Designing a minibinder for a cyclic nucleotide-binding domain

The target was a cyclic nucleotide-binding domain-containing protein from Hyphomicrobiales, possibly represented here by just one domain.

Target sequence: MNRLTFRKGETISQRDTALTSLMIGRSGVVAIDERDDNETLELSRLAPGDFFGERGVLLGALEFADYRALTAAVIYEVPKDKIAQIMRERPAIAEELALLLDNRTRAEEALHRDDHPHASAHQLALSKRIRQLSMV

Starting sequence of the 63-residue minibinder: MSEEEKEASEIFLEMLLKSIREEDDVKWFLELVKEKLNKSPSGNSILKRLIEDAEKKLEEVEQ

Here is the predicted structure of the unmutated complex.
């Protein structure tokens, strides 16, 4: 685990980046920004104890937004290899995470469902990908 | 935040605790989880367990 320090206004991570660490706020406030060519829109804020980077670490997914230090901030960084070590020590974690993430995805898809059957395949892909972290 | 997201958050807190090695970080973690438990009036058993684990880890680090 590393402790990262950011000054007010610093970019913590840019959109279209696959984070390789789970990030947890230690102090300060982090803004989540949508950015297009000409403007930035603050979508949300993260407080101490909130986390991000889980989709990059677990799924290899790209971040859809910028993360910016709204105040001076300290972030705990838990690298992917440490997460893999923890999951080897507690193998059930990968299954618990896959189930929880799949349930969230299914709930979101149900709002716009067109009788699309890929939800079970999505859960299997999540489980396999999360398990791959523990094998390294 | 949905109940599923809260459960994922608690798993990530467990991972954070397992990676902490310094006394100051354990103390910070303990205060964070105590505050979260105070905001959860139904008495979250996962947060209670995280408090117990953090207190145990604090004793180990202080020695």
């Amino acid at each position: 685990m590393n402790r990262l320090t950011f000054r007010k206004g610093e970019t913590i991570s840019q959109r279209d980046t696959a984070l390789t660490s789970l990030m947890i706020g230690r102090s300060g406030v982090v803004a989540i920004d949508e950015r297009d060519d000409n403007e930035t829109l603050e979508l949300s804020r993260l407080a101490p104890g909130d986390f991000f980077g889980e989709r990059g670490v677990l799924l290899g997914a790209l971040e859809f937004a910028d993360y910016r230090a709204l105040t001076a901030a300290v972030i705990y960084e838990v690298p992917k290899d440490k997460i893999a070590q923890i999951m080897r020590e507690r193998p059930a974690i990968a299954e618990e995470l896959a189930l929880l993430l799949d349930n969230r995805t299914r709930a979101e898809e149900a709002l716009h469902r067109d009788d699309h059957p890929h939800a079970s395949a999505h859960q299997l892909a999540l489980s396999k990908r999360i398990r791959q972290l523990s094998m390294v | 935040m949905s109940e599923e997201e809260k459960e994922a958050s608690e798993i990530f807190l467990e991972m954070l605790l397992k990676s902490i090695r310094e006394e100051d970080d354990v103390k910070w973690f303990l205060e964070l989880v105590k505050e979260k438990l105070n905001k959860s009036p139904s008495g979250n058993s996962i947060l209670k367990r995280l408090i117990e684990d953090a207190e145990k880890k604090l004793e180990e680090v202080e020695q």

The site spanned strands and helices of the target. The strands supplied Leu22, Ile24, Phe51 and Tyr76, and the helices Ile83, Ile86 and Leu97, with charged residues such as Arg3, Arg26, Arg90 and Glu96 alongside. The binder met this surface mainly through its first two helices. All structures and outcomes here were predictions, with no affinity measurements behind them. Each mutant was made from the best design so far and compared with it.

The first mutant, I20E, changed a binder loop isoleucine that lay against the target's Met1. It scored far below the starting design and was discarded. No reliable bound arrangement emerged, so its contacts could not be read. Placing a charge against a nonpolar methionine may have been costly, or the edit may have disturbed the binder's own fold.

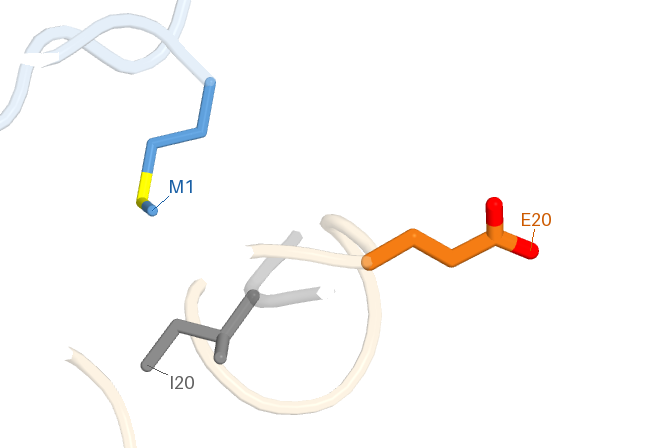
I20E laid onto the earlier design's pose, with the old side chain in gray, the new one in orange and the target's Met1 in blue. Here and below, any dashes link polar atoms that lie close in one sampled model; a bond that most other predictions lack is treated as absent in the text.

In E5D+L16S+L32M, the binder's Glu5 had formed a salt bridge with target Arg104, Leu16 had rested on Ile24 and Tyr76, and Leu32 had touched Gly49. The combination was expected to hurt badly and was dropped. Again the binder could not be placed with confidence. Swapping Leu16 for a small polar serine plausibly removed hydrophobic packing, but the edits were not tested separately.

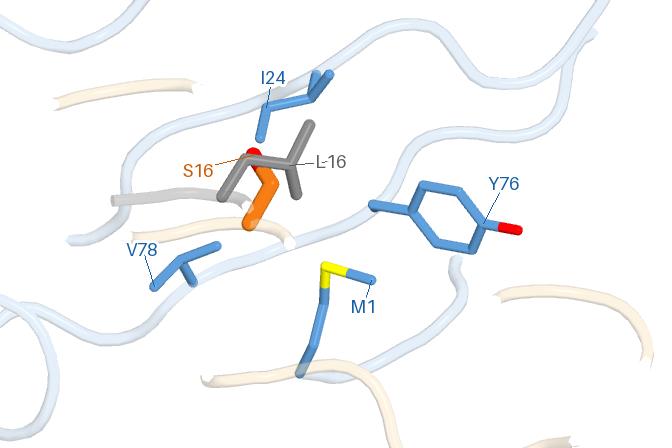
L16S beside the target's Met1, Ile24, Tyr76 and Val78.

K18L replaced a lysine in the binder's first helix that leaned on target Ile86. This mutant scored above the starting design and became the best design so far. Leu18 kept the Ile86 contact and added one with target Arg90, while the binder's Arg49 no longer sat near that arginine. Leucine probably suited the nonpolar Ile86 better, and it also removed a positive charge from the neighborhood of Arg90.

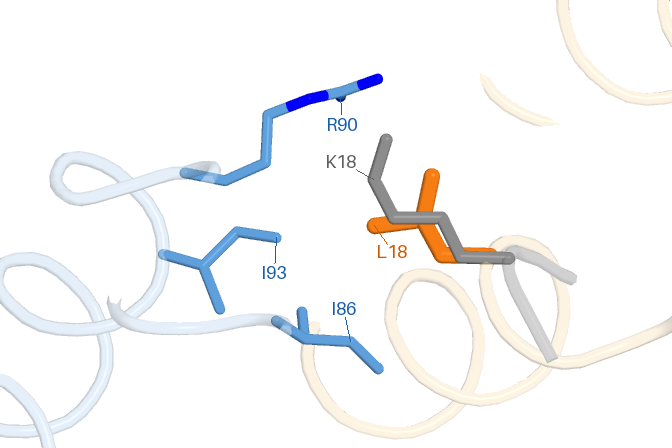
K18L with the target's Ile86, Arg90 and Ile93.

Next came E4S+E7R+F12V. The binder's Glu4 and Glu7 had only grazed target Leu100, whereas Phe12 had nestled among Leu22, Phe51, Glu54 and Leu58. The result was level with the best design so far, and the edits were not kept. Ser4 hydrogen-bonded to target Asn103, Arg7 formed a salt bridge with Glu96, and Val12 touched Leu22, Ile24 and Phe51. The new polar contacts may have offset the loss of the ring, or valine may simply have fitted adequately.

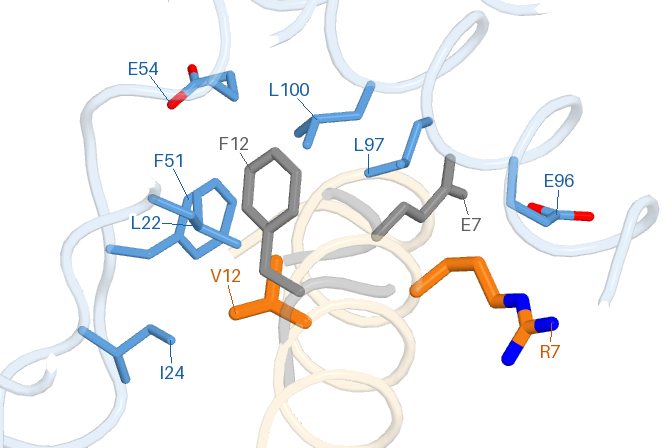
F12V and E7R with target residues including Leu22, Ile24, Phe51 and Glu96.

W28H+L32F altered the binder's second helix, where Trp28 lay against target Arg26 and Tyr76 and hydrogen-bonded to the Arg26 backbone, and Leu32 touched Gly49. It scored below the best design so far and was set aside. His28 hydrogen-bonded to target Arg3 and Tyr76, and Phe32 reached Arg26, Pro48 and Tyr76. However, the bond to the Arg26 backbone vanished, and binder Asp25 lost its hold on Arg26 and Tyr76. The new contacts apparently did not repay those they displaced.

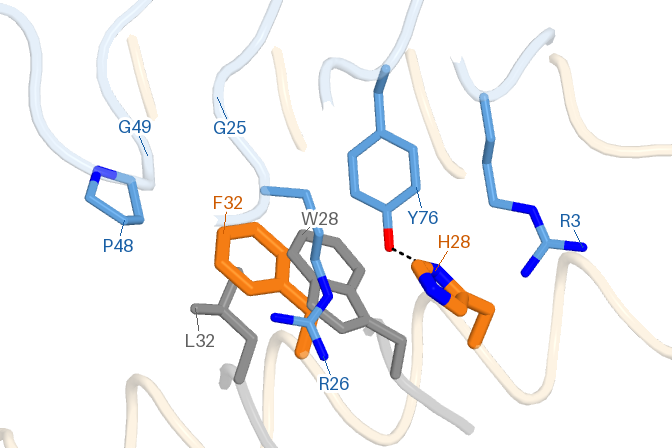
W28H and L32F near the target's Arg3, Arg26, Pro48, Gly49 and Tyr76.

S19A removed the hydroxyl from a binder serine that touched target Lys82. The prediction hardly moved, so serine stayed. Ala19 still met Lys82 and also reached target Met1, which binder Leu16 ceased to touch. The hydroxyl therefore seemed to contribute little.

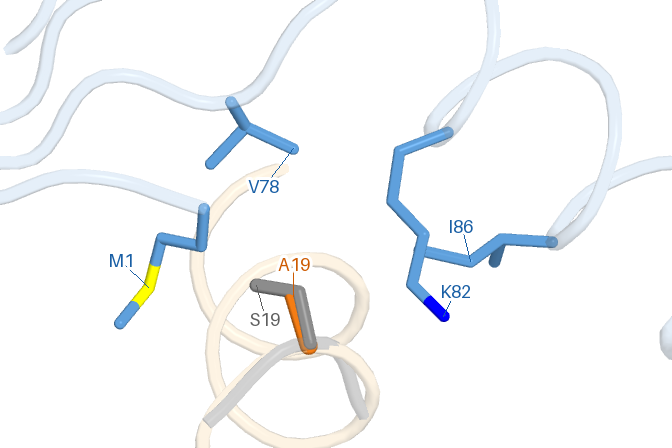
S19A among the target's Met1, Val78, Lys82 and Ile86.

E7R+G43P changed the binder's Glu7, which brushed target Leu100, and Gly43, a loop residue without lasting target contact. The pair was expected to help, and both edits were carried forward. Arg7 only skimmed target Glu96, Leu99 and Leu100, and Pro43 stayed out of the interface, so direct contacts explained little. Binder Glu14 did lose its unfavorable proximity to Glu96. Better charge balance or a loop stiffened by proline could have been responsible.

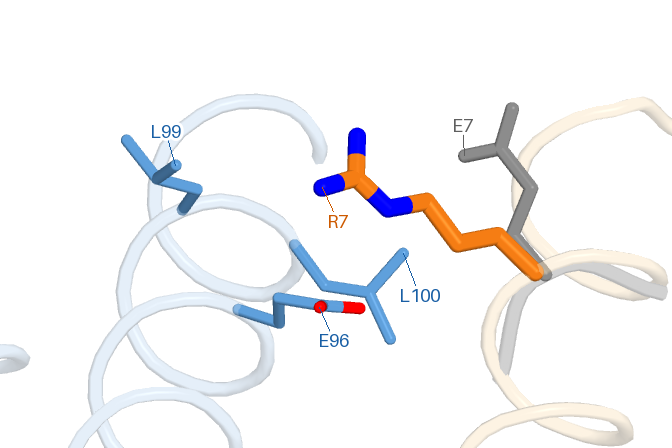
E7R beside the target's Glu96, Leu99 and Leu100.

M15Y+L16F changed adjacent residues of the first helix. Met15 had contacted target Ile83, Ile86 and Ile93, and Leu16 had contacted Met1, Ile24 and Tyr76. This mutant scored far below the best design so far and was rejected. Both rings kept those partners and gained others, including target Met87 and Leu97 for Tyr15, and Leu22, Phe51 and Val78 for Phe16. More contacts need not mean a better fit: the rings may have crowded the interface, or the tyrosine hydroxyl may have been buried without a partner.

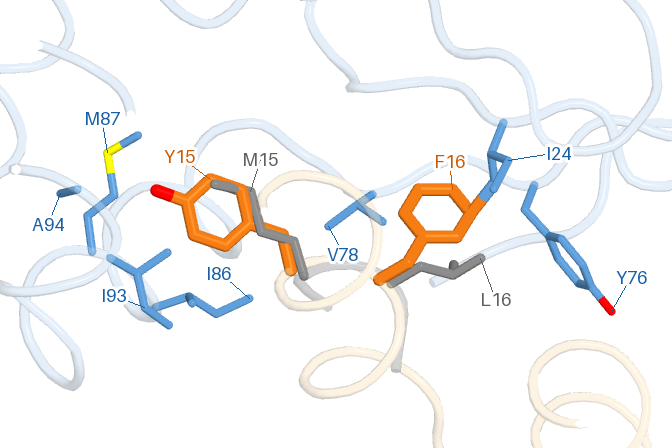
M15Y and L16F with target residues including Ile24, Tyr76, Ile86, Met87 and Ile93.

In E14D+M15I, the binder's Glu14 had formed a salt bridge with target Arg90 and touched Ile93, while Met15 sat on the target's isoleucine cluster. The outcome was essentially unchanged, and the mutant was not retained. The shorter Asp14 lost the salt bridge and scarcely reached Ile93, while Ile15 preserved the contacts with Ile83, Ile86 and Ile93. Isoleucine looked like a workable substitute for methionine, being nonpolar and similar in size.

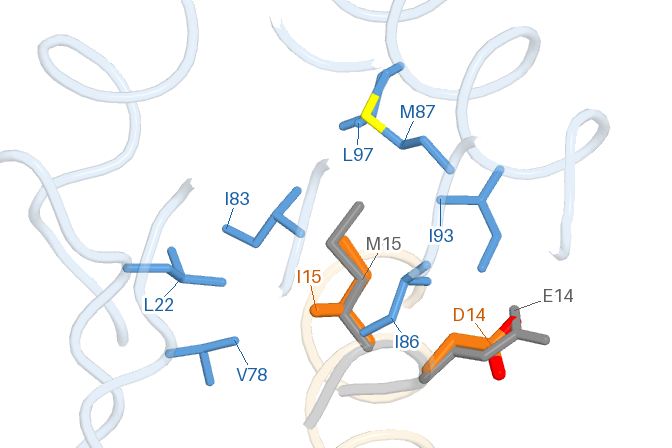
M15I and E14D near the target's Ile83, Ile86, Met87 and Ile93.

F12L+L18M followed. Binder Phe12 had been surrounded by target Leu22, Phe51, Glu54, Leu58 and Leu97, and Leu18 had lain against Ile86 and Arg90. These edits were expected to hurt severely, and neither was kept. Met18 held the same partners, but Leu12 reached only Leu22 and Phe51, and binder Leu16 lost target Met1 and Tyr76. Poorer packing around position 12 was a plausible cause. Size alone could not explain it, since the earlier mutant with valine there had held level, and Met18 may have shared the blame.

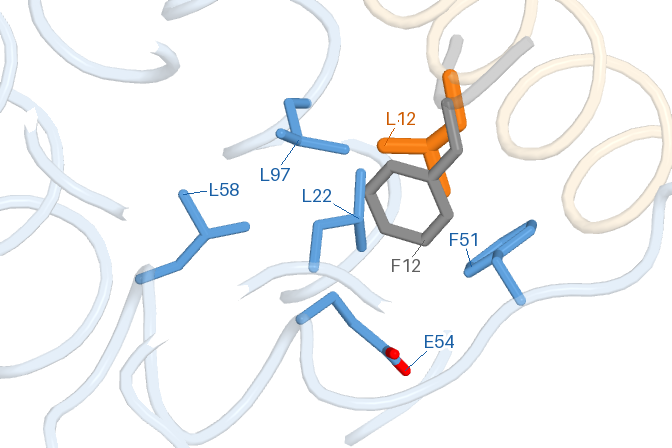
F12L among the target's Leu22, Phe51, Glu54, Leu58 and Leu97.

S9Q+M15I+S19A ran along the first helix, where Ser9 had touched target Phe51, Met15 the isoleucine cluster, and Ser19 the side of Lys82. It scored above the best design so far and took its place. Gln9 stayed on Phe51 and hydrogen-bonded to target Asp50 and the Gly49 backbone. Ile15 kept the cluster, and Ala19 met Met1, Val78 and Lys82. Glutamine's longer polar reach was a likely contributor, because the other edits had appeared in neutral mutants, although S9Q was never tested alone.

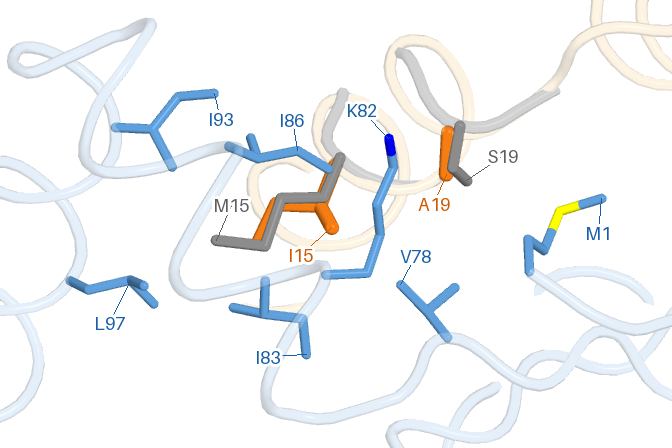
M15I and S19A with the target's Met1, Val78, Lys82, Ile83, Ile86 and Ile93.

E22D shortened a binder loop glutamate that had no persistent partner on the target. It made no appreciable difference and was left out. Asp22 formed a salt bridge with target Arg3, while binder Asp24 lost its own to the same arginine. One ion pair had apparently just replaced another.

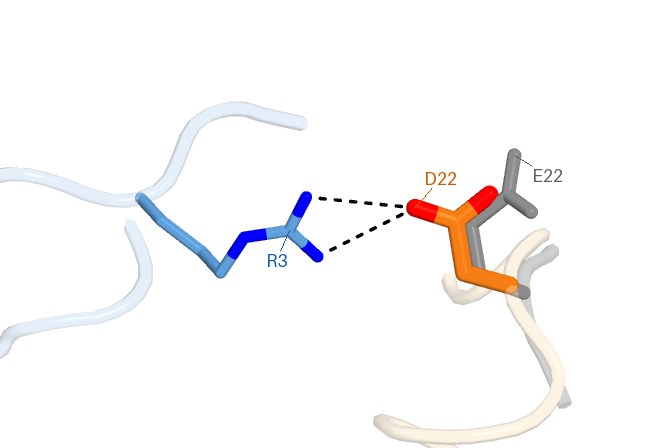
E22D beside the target's Arg3.

E4R reversed the charge of binder Glu4, which by then formed a salt bridge with target Arg104. The mutant scored about the same as the best design so far, so glutamate remained. Arg4 lay against target Leu100 instead. The salt bridge was perhaps worth little, as is common for pairs exposed to water, or the new packing made up for it.

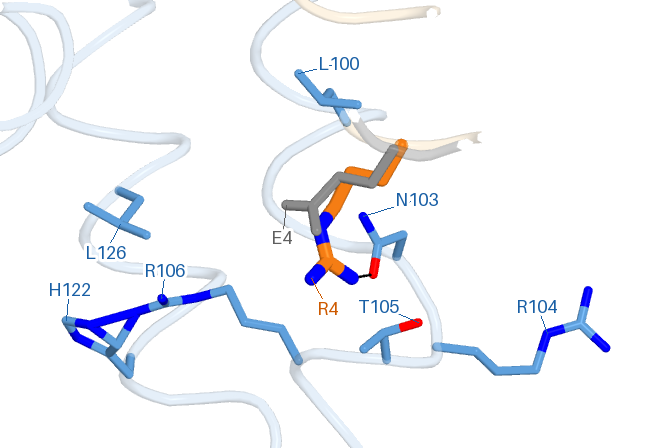
E4R with target residues including Leu100, Asn103 and Arg104.

In I11A+V26I+S40M, binder Ile11 had rested on target Glu96 and Leu97, whereas Val26 in the second helix and Ser40 in a loop had no regular target contacts. The mutant scored far below the best design so far and was abandoned. Ala11 touched only Leu97, and binder Gln9 lost both target Phe51 and its bond to the Gly49 backbone. Trimming Ile11 may have let the helix shift, though Ile26 and Met40, still outside the interface, could have affected the fold.

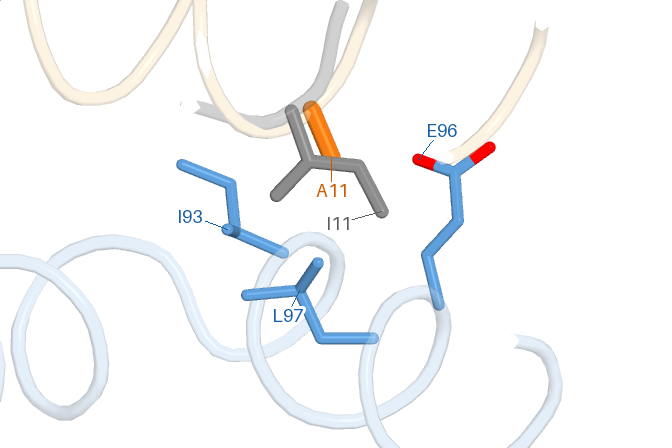
I11A next to the target's Ile93, Glu96 and Leu97.

E4R+E5M replaced binder Glu4, paired with target Arg104, and Glu5, which made only glancing contact with Phe51. This was expected neither to help nor to hurt, and both glutamates stayed. Met5 settled against Phe51, while Arg4 touched Leu100 and the like-charged Arg104. Added packing and repulsion may have cancelled, or this end of the helix may have mattered little.

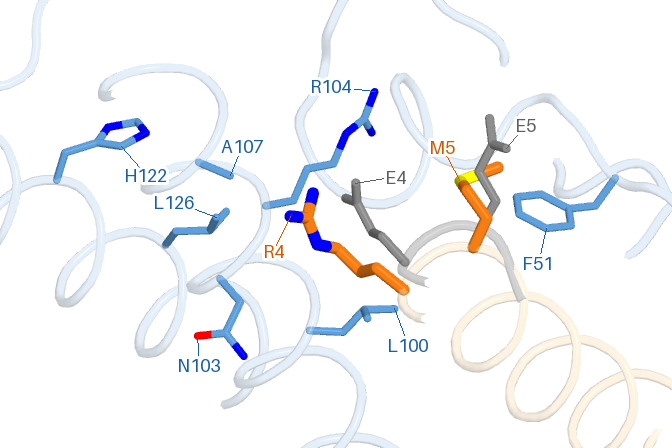
E4R and E5M with target residues including Phe51, Leu100 and Arg104.

E14D on its own shortened binder Glu14, which at this stage lay against target Ile93. It finished even with the best design so far and was not adopted. Asp14 traded that contact for a salt bridge with target Arg90. Together with the earlier mutant containing E14D, this suggested that either acidic residue would serve, with or without the bridge.

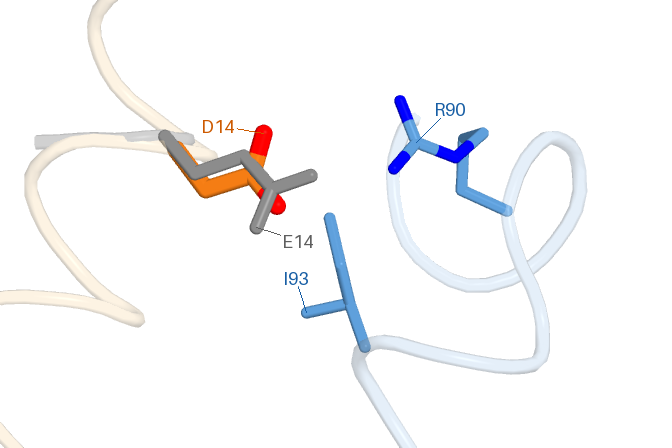
E14D near the target's Arg90 and Ile93.

The best design overall thus carried E7R+S9Q+M15I+K18L+S19A+G43P. It scored far above the starting design, and its interface was predicted with confidence.

Final sequence: MSEEEKRAQEIFLEILLLAIREEDDVKWFLELVKEKLNKSPSPNSILKRLIEDAEKKLEEVEQ

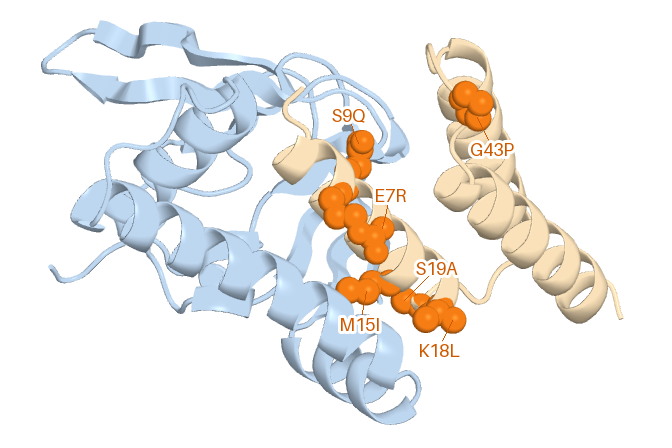
The final complex, with the target in pale blue, the binder in pale orange and the side chains that differ from the start as orange spheres.

Against this target, the predictions favored a first helix with a closely fitted nonpolar face. Binder Ile11 lay on target Glu96 and Leu97, Phe12 on the patch around Leu22 and Phe51, and Leu16 on Met1, Ile24 and Tyr76. Isoleucine or methionine suited binder position 15 against the isoleucine cluster, leucine was preferred to lysine at 18, and a small serine or alanine served at 19. Polar contacts framed this face in the best design: binder Gln9 bonded to target Gly49 and Asp50, Arg7 paired with Glu96, and Asp25 and Trp28 together engaged Arg3, Arg26 and Tyr76. Binder positions 4, 5, 14 and 22 tolerated the substitutions tried, and new salt bridges alone brought no gain.

The clearest thing to avoid was glutamate in place of binder Ile20. The predictions also disfavored combinations that put aromatic rings at both 15 and 16, serine at 16, alanine at 11, leucine at 12 with methionine at 18, or histidine at 28 with phenylalanine at 32, though in none of these was a single edit shown to be the cause.